Recognition of a ribonuclease P protein by an antibody Fv

The surface covered by the binder consists mainly of two helices, with a neighbouring loop and strand at its edges, and it mixes charged and polar side chains with nonpolar ones. It belongs to the ribonuclease P protein component of an unclassified member of the Flavobacteriaceae. All structures and binding effects described here are computed, and none is an experimental measurement.

Target sequence: MFSLPKLFRLKNENQIKLLFDKGKTITYGGITLKYLQTNDELKVGFSAPKRRFPKAVLRNKIKRRMRESFRLQYREILGVDFKGLGYFIFTSKKEVKTSDVHRTFTNILTKWKNSEA

Starting Fv: VH: DVQLQESGPSLVKPSQTLSLTCSVTGDSLSRGYWSWIRKFPGNRLEYMGYVIYKDDAYYNPSLKSRISITRDTSKNQYYLDLNSVTTEDTATYYCANDFLRYWGQGTLVTVSA VL: DIVLTQSPATLSVTPGNSVSLSCRASQSEFVVVHWYQQKSHESPRLLIKYTSERLSGIPSRFRGRGRGTRFRLSINSVETEDFGMYFCQQNLGLTPTFGGGTKLEIK

Backbone model:
């Protein structure tokens, strides 16, 4: 039940390369989504660039906030049968509040849903 | 089913703090986010803000200096505090769950000397 | 902020006739809207999410459509239980906003 985050994690190196090579982009609120439509189960990844955030503790905190916002919203916004690959990149120059990340994910996930229409 | 119920005073004097409680049954406050909305005379709705996990909150910028939304997960309640009220804050106040799917019944708060 | 403008402010209709309620977003890029019904002495009730997705239990006579900045809620063959206020709402801008509402009343 709560193991969905493990099943949803994008770890396959070839899928990540494909996504960055061929994927489309949505940017809002200091977060960028690289995404690609597939016929396979939804898989997502999260990144905070070392260049902008040298401390691992801060990068992990940022990734956790993005992951939690995704978990809280994807079923409602995307739907349980949504297919595709997504990779969320934190591009803001500074850390932001959990509520700001949450608002940003609402925008990005809604745009992703409608890109399939 | 999720049920929400507002409680608090129906009359508040100008310059005081409006304080409301939302009691939630059928879901846990530790999951998702929890909203306050108000409806003015004349049927205008205003989204006020929400509280989310780790007690972080979003506030409508028009209210940011006056509003606080907090929660107590052990009581499954969350709260609205609106400071320095005026008669323009007279409205029906609603609590609602994330995505505004379930709403409380609403409570009319009148601000009057 | 994304401003939602609803028109008309009041729409009078004889039961059995069909109506269409309008919601227009201010000039902004991508928008979707959600539609709520509020009857007298009741809380708002979500009817349609993400422009066109009817919630379970909502009669099929309610239909949402739209694209870009223009959105409509259609009610085919209005029933007496349908009278009340209708609001559109968006959750994409920095602040969620509601339209000013359309009152649907008996002619």
């Amino acid at each position: 039940m709560f193991s969905l985050p493990k099943l949803f994690r994008l770890k396959n190196e070839n899928q990540i390369k494909l996504l960055f090579d061929k994927g489309k982009t949505i940017t809002y609120g200091g977060i960028t989504l690289k995404y690609l439509q597939t016929n396979d189960e939804l898989k997502v990844g999260f990144s905070a660039p070392k260049r902008r955030f040298p401390k691992a503790v801060l990068r992990n905190k940022i990734k956790r906030r993005m992951r939690e916002s995704f978990r809280l919203q994807y079923r409602e916004i995307l739907g349980v049968d949504f297919k595709g690959l997504g990779y969320f990149i934190f591009t803001s120059k500074k850390e932001v509040k959990t509520s700001d990340v949450h608002r940003t994910f609402t925008n990005i996930l809604t745009k992703w849903k409608n890109s399939e229409a | 089913d999720v049920q929400l119920q507002e409680s608090g005073p129906s009359l508040v004097k100008p310059s005081q703090t409006l304080s409301l409680t939302c009691s939630v049954t059928g879901d846990s406050l530790s999951r998702g986010y929890w909203s306050w909305i108000r409806k003015f005379p004349g049927n205008r709705l205003e989204y006020m803000g929400y509280v989310i996990y780790k007690d972080d909150a979003y506030y409508n910028p028009s209210l940011k200096s006056r509003i606080s939304i907090t929660r107590d997960t052990s009581k499954n309640q969350y709260y609205l505090d609106l400071n320095s009220v005026t008669t323009e804050d007279t409205a029906t106040y609603y609590c609602a769950n994330d995505f505004l799917r379930y709403w409380g019944q609403g409570t009319l708060v009148t601000v009057s000397a | 902020d994304i401003v939602l403008t609803q028109s008309p402010a009041t729409l009078s209709v004889t039961p059995g006739n069909s109506v269409s309620l309008s919601c227009r977003a201010s000039q902004s890029e991508f928008v979707v809207v959600h539609w709520y019904q509020q009857k007298s002495h009741e809380s708002p009730r979500l009817l349609i999410k993400y422009t066109s997705e009817r919630l379970s239990g909502i009669p099929s006579r309610f239909r949402g459509r739209g694209r870009g900045t223009r959105f409509r809620l259609s009610i085919n063959s209005v029933e007496t239980e349908d009278f009340g206020m209708y609001f559109c709402q968006q959750n994409l801008g920095l602040t969620p906003t509601f339209g000013g509402g359309t009152k649907l009343e008996i002619k």

Binder residues carry the prefix H: (heavy chain) or L: (light chain), and target residues carry none. Numbering is sequential along each chain. Each trial is made on, and compared with, the best design so far.

1. If H:F99L is made, the binder is predicted to bind the target far less well. In CDR-H3, H:Phe99 lies against Gln73, Glu76 and Ile77 of one helix. Leucine keeps Glu76 and Ile77 but loses Gln73, which suggests that this patch needs the broad face of a ring as well as nonpolar character.

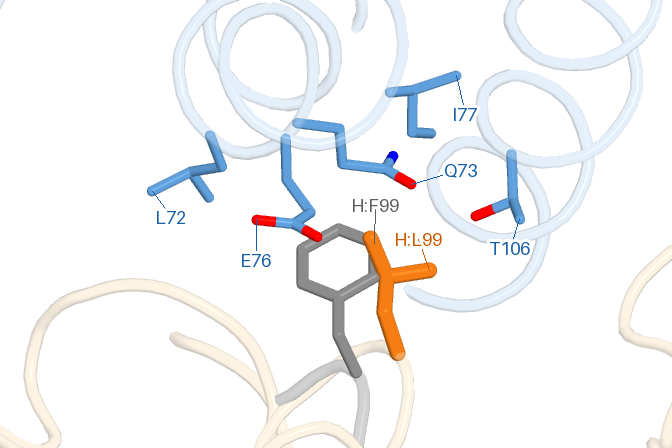
H:F99L beside Gln73, Glu76 and Ile77, with the old side chain gray, the new one orange and target residues blue. Only one of the repeated predictions is pictured each time, with dashes for its possible hydrogen bonds; the text counts only contacts that most of the models share.

2. Following L:F30Y, the modelled complex is less stable. L:Phe30 of CDR-L1 rests on Thr110, Lys111 and Asn114, whereas tyrosine retains only Lys111. L:Leu92 also gains contact with Lys111, but the added hydroxyl finds no hydrogen-bond partner on the target to offset the lost packing.

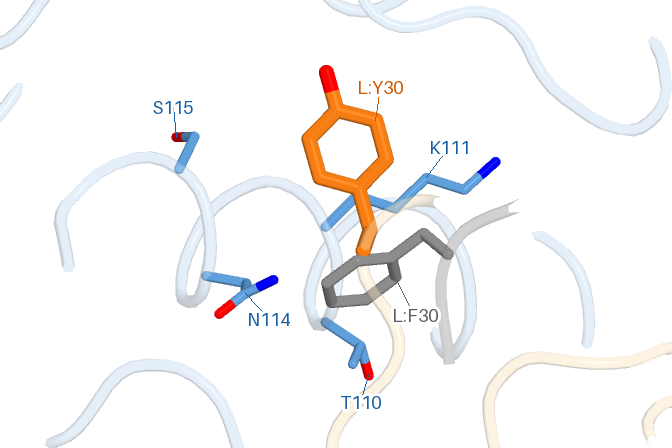
L:F30Y with Thr110, Lys111 and Asn114.

3. Here H:D98Y is examined, and predicted binding is enhanced by it. H:Asp98 of CDR-H3 has no lasting contact with the target. Tyrosine packs against His102 and hydrogen-bonds to Thr106, so the gain plausibly comes from a longer side chain offering both a ring and a polar tip. Nearby contacts rearrange, with H:Tyr33 gaining Leu72 and a hydrogen bond to His102, and H:Ile52 shifting from His102 to Thr98. The substitution is carried forward.

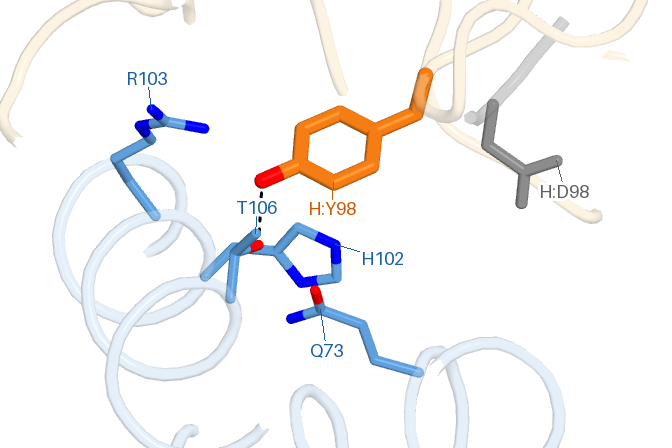
H:D98Y with His102 and Thr106.

4. Within the binder, L:G93F greatly decreases the predicted affinity. The backbone of L:Gly93 in CDR-L3 hydrogen-bonds to Tyr28, Arg103 and Asn107. Phenylalanine packs on Tyr28 but keeps only the Arg103 bond. Despite some new contacts elsewhere, L:Leu92 loses its bond to Arg103 and H:Asp56 its salt bridge to Lys97. Glycine probably permits a close backbone approach that a ring obstructs.

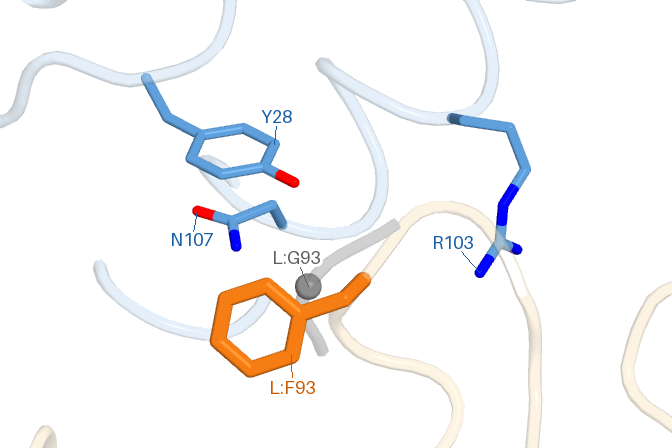
L:G93F with Tyr28, Arg103 and Asn107.

5. Set against the best design so far, L:L94K is predicted to bind about equally well. Leucine and lysine both bond to Arg103 through the CDR-L3 backbone, which may explain the tolerance. A backbone bond to Tyr28 appears, while the salt bridge between H:Asp56 and Lys97 disappears. Leucine is retained.

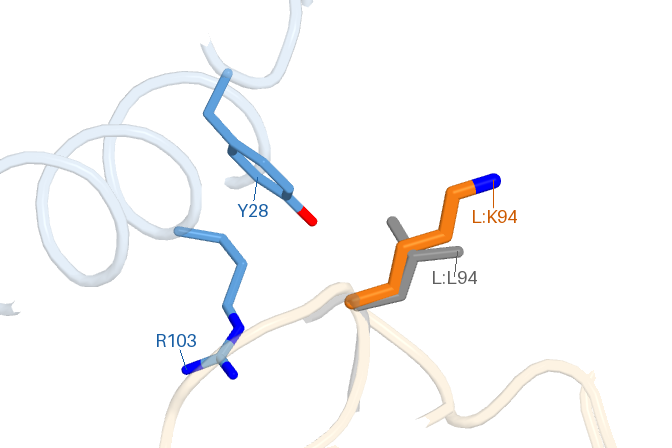
L:L94K with Tyr28 and Arg103.

6. If H:Y50D + L:V32G + L:N91S is introduced, binding is expected to be much weaker. Beforehand, H:Tyr50 of CDR-H2 packs on Ser99 and bonds to its backbone, L:Val32 grazes Thr110 and Asn114, and the L:Asn91 backbone bonds to Arg103. The variant cannot be placed reliably on the target. All three side chains shrink, but their individual effects cannot be separated.

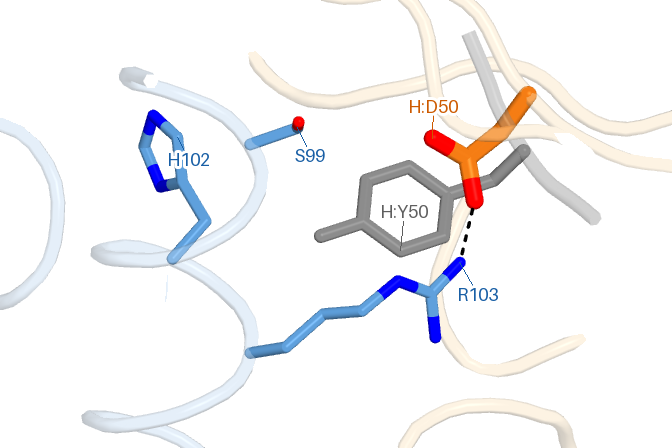
H:Y50D with Ser99, His102 and Arg103.

7. Following L:F30Y + L:Y50F + L:N91T, the complex is predicted to be more stable. L:Tyr30 now packs on Ile26 and Lys111 and bonds to Asn114 through its backbone. In CDR-L2, L:Phe50 keeps Ile77 and Lys113 but releases Thr110, and L:Thr91 preserves the backbone bond to Arg103. Hydrogen bonds from H:Tyr33 to His102 and from L:Leu92 to Arg103 are lost. Removing a hydroxyl may suit the nonpolar Ile77, but no substitution can be credited individually, and L:F30Y alone was unfavorable earlier. All three are carried forward.

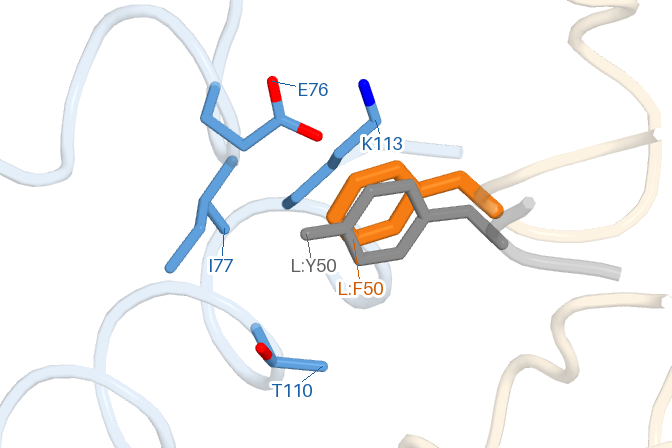
L:Y50F with Ile77, Thr110 and Lys113.

8. Here L:L92Y is examined, and computed binding is greatly diminished by it. L:Leu92 of CDR-L3 fits against Asn107, Thr110 and Lys111 on the C-terminal helix. Tyrosine forms a backbone bond to Asn107 but packs only on Lys111. A compact, branched side chain appears to fit these helical turns better than a long, flat one.

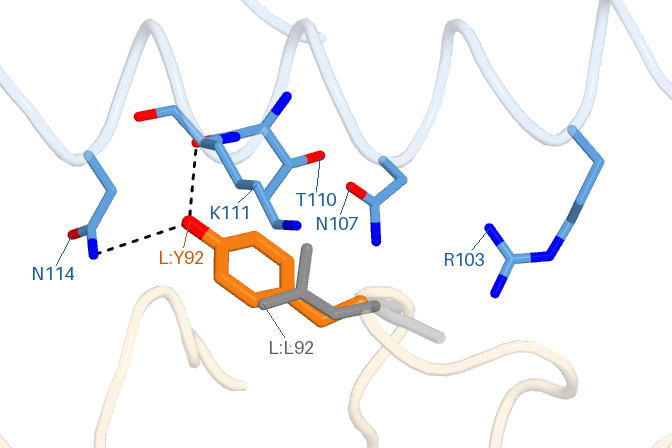
L:L92Y with Asn107, Thr110 and Lys111.

9. Within the binder, H:Y98K + L:T91D + L:L92Q sharply lowers the predicted affinity. No dependable binding arrangement emerges. The changes remove the ring that meets His102 and Thr106, put an acid where the backbone bonds to Arg103, and make the side chain against Thr110 polar. Any of them could be responsible.

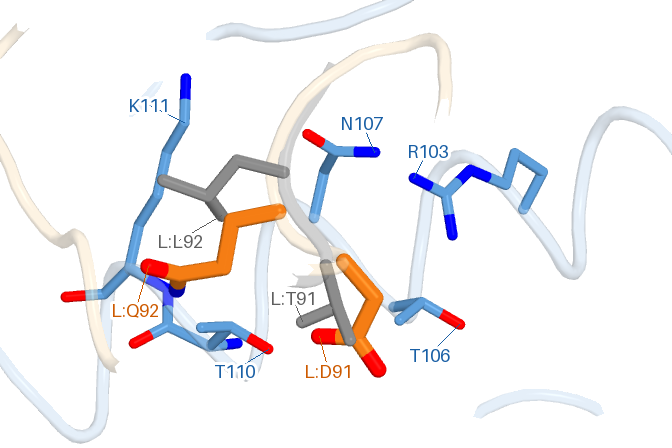
L:L92Q and L:T91D, laid onto the earlier design's pose, with Arg103, Asn107, Thr110 and Lys111.

10. Relative to the best design so far, L:K49V is predicted to bind far worse. L:Lys49 is a framework residue, yet it packs against Glu76 and forms a salt bridge with it. With valine, which is short and uncharged, the binder's placement becomes uncertain. The charge pair is likely to be an important anchor.

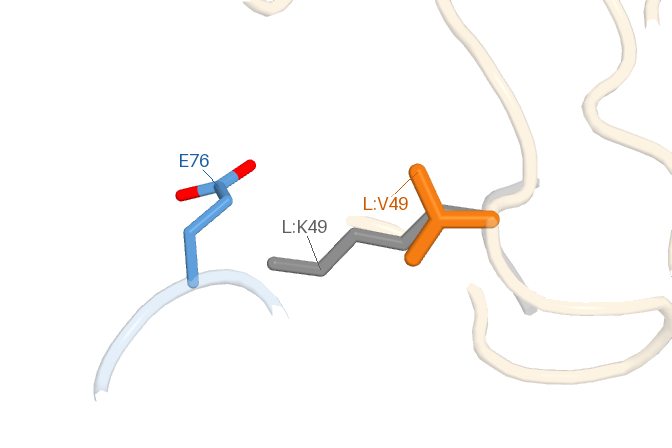
L:K49V with Glu76.

11. If L:E53N is made, the binder is expected to bind less well. L:Glu53 of CDR-L2 forms a salt bridge with Lys113, whereas the shorter, neutral asparagine makes no persistent contact. Polarity alone seems insufficient to engage this lysine.

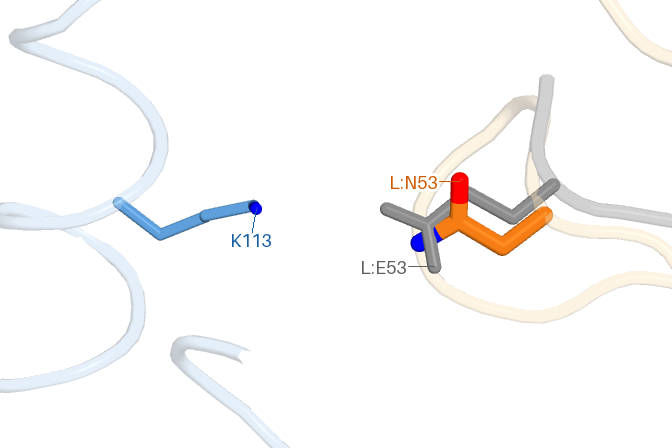
L:E53N with Lys113.

12. Following H:D56Y + H:A57L + L:L92Y, the modelled complex is much less stable. In CDR-H2, H:Asp56 normally hydrogen-bonds to Ser99 and to the backbone of Thr98 and Ser99, much as an acid caps the start of a helix, while the H:Ala57 backbone bonds to Lys97 and Ser99. The variant has no reliable placement. Bulkier residues could disrupt this network, but L:L92Y is damaging by itself, so their share is unknown.

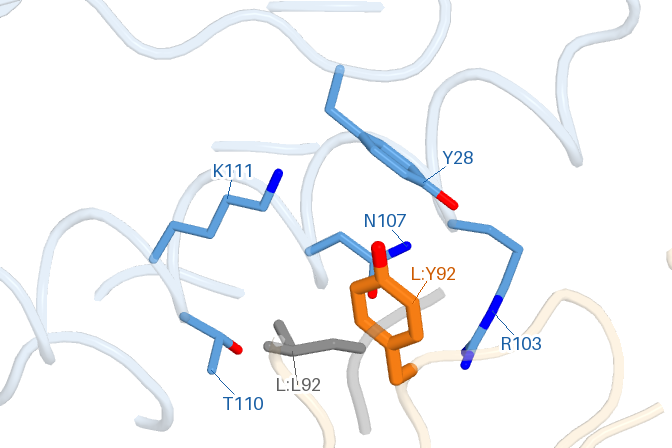
L:L92Y with Asn107, Thr110 and Lys111.

13. Here H:Y33H + H:Y98Q + L:L92Y is examined, and predicted binding is strongly diminished. H:His33 of CDR-H1 packs on and bonds to His102 but gives up Leu72. H:Gln98 trades His102 and Thr106 for a bond to the Leu72 backbone. L:Tyr92 bonds to Asn107 and Lys111 but loses Thr110. The backbone bonds of L:Thr91 and L:Gly93 to Arg103, and of H:Ala57 to Lys97, also disappear. The new hydrogen bonds apparently do not compensate, although L:L92Y again obscures the effect of the other changes.

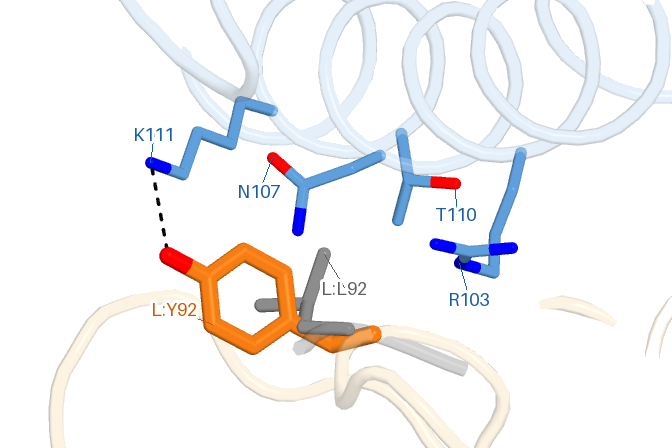
L:L92Y with Arg103, Asn107, Thr110 and Lys111.

14. Within the binder, L:Y30G leaves the predicted affinity about the same. Tyrosine's packing on Ile26 and Lys111 and its backbone bond to Asn114 give way to glancing contacts with Thr110, Lys111 and Asn114. The ring seems dispensable in this design, and the contacts do not explain why its removal costs so little when L:F30Y mattered earlier. Tyrosine is retained.

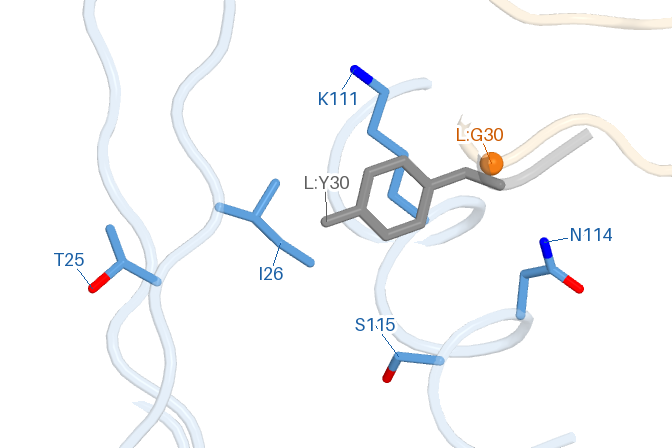
L:Y30G with Ile26, Lys111 and Asn114.

15. Compared with the best design so far, H:F99A is predicted to bind far worse. Alanine touches only Glu76, giving up Gln73 and Ile77, and new packing of H:Asp56 on Thr98 does not make up the loss. As with leucine, a smaller side chain appears to cover too little of this helix.

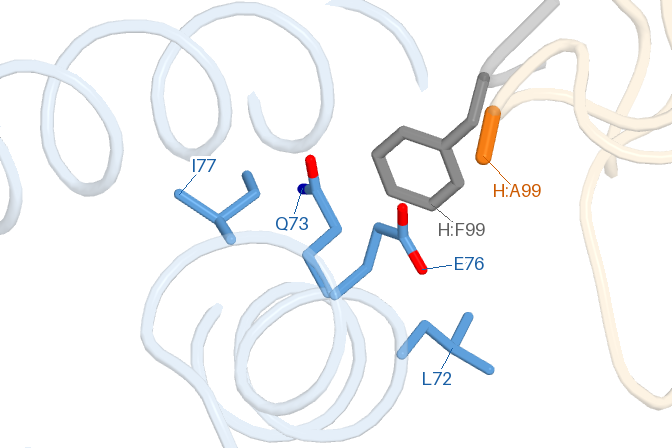
H:F99A with Gln73, Glu76 and Ile77.

16. If H:Y33V is made, the binder is predicted to bind better. Valine keeps the contact with His102 and gives up Leu72. Meanwhile H:Ile52 gains packing on Ser99 and His102, and H:Tyr53 on Thr98. The smaller side chain may let CDR-H2 settle closer to the helix, although similar H:Ile52 contacts did not rescue the variant containing H:His33. The substitution is carried forward.

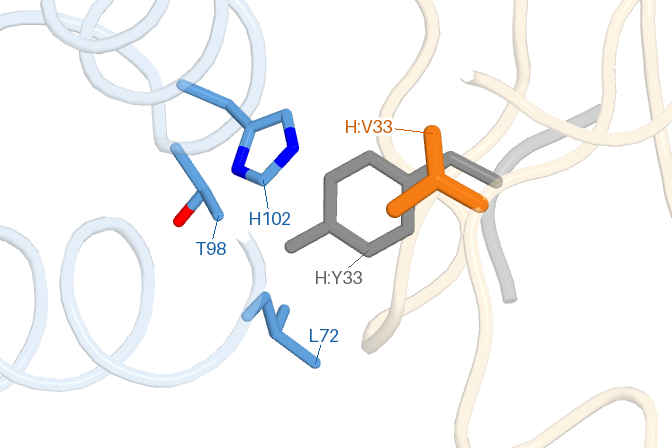
H:Y33V with Leu72, Thr98 and His102.

17. Following H:I52S + H:F99N + L:Y30G, the computed complex is far less stable. No convincing arrangement is found once the side chains of H:Ile52 (against Thr98, Ser99 and His102) and H:Phe99 (against Gln73, Glu76 and Ile77) become small and polar. L:Y30G was tolerated earlier, so the heavy-chain changes are the likelier cause, in keeping with the other replacements of H:Phe99.

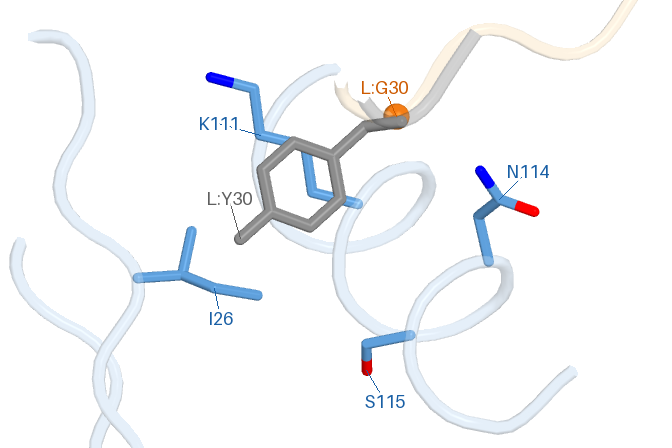
L:Y30G, laid onto the earlier design's pose, with Ile26, Lys111 and Asn114.

The best design overall is that of trial 16, which carries H:Y33V + H:D98Y + L:F30Y + L:Y50F + L:N91T. It is predicted to bind far better than the starting Fv, and its interface is modelled with confidence.

Final Fv: VH: DVQLQESGPSLVKPSQTLSLTCSVTGDSLSRGVWSWIRKFPGNRLEYMGYVIYKDDAYYNPSLKSRISITRDTSKNQYYLDLNSVTTEDTATYYCANYFLRYWGQGTLVTVSA VL: DIVLTQSPATLSVTPGNSVSLSCRASQSEYVVVHWYQQKSHESPRLLIKFTSERLSGIPSRFRGRGRGTRFRLSINSVETEDFGMYFCQQTLGLTPTFGGGTKLEIK

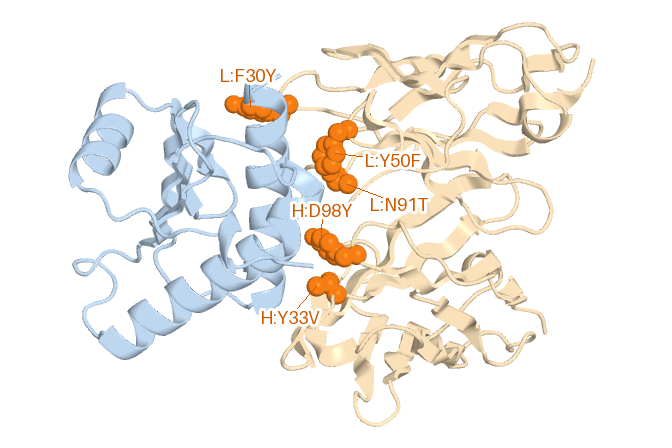
The whole final complex, with the target pale blue, the binder pale orange and the side chains that differ from the start as orange spheres.

On this target, the predictions favor an aromatic ring at H:Phe99 to cover Gln73, Glu76 and Ile77, a ring with a hydroxyl at H:Tyr98 to meet His102 and Thr106, and a compact nonpolar neighbour at H:Val33. They also favor opposite charges for Glu76 and Lys113, supplied by L:Lys49 and L:Glu53. CDR-L3 fares best with the branched L:Leu92 against the helix and with L:Gly93 presenting its backbone to Tyr28, Arg103 and Asn107.

The modelled contacts support keeping H:Tyr50, H:Ile52, H:Asp56 and H:Ala57 around the start of the C-terminal helix, along with L:Phe50 and L:Thr91, although these positions were changed only in combinations. L:Leu94 and L:Tyr30 each tolerate the very different replacement tried. The predictions argue against shrinking H:Phe99, putting rings in place of L:Leu92 or L:Gly93, and removing the charge of L:Lys49 or L:Glu53.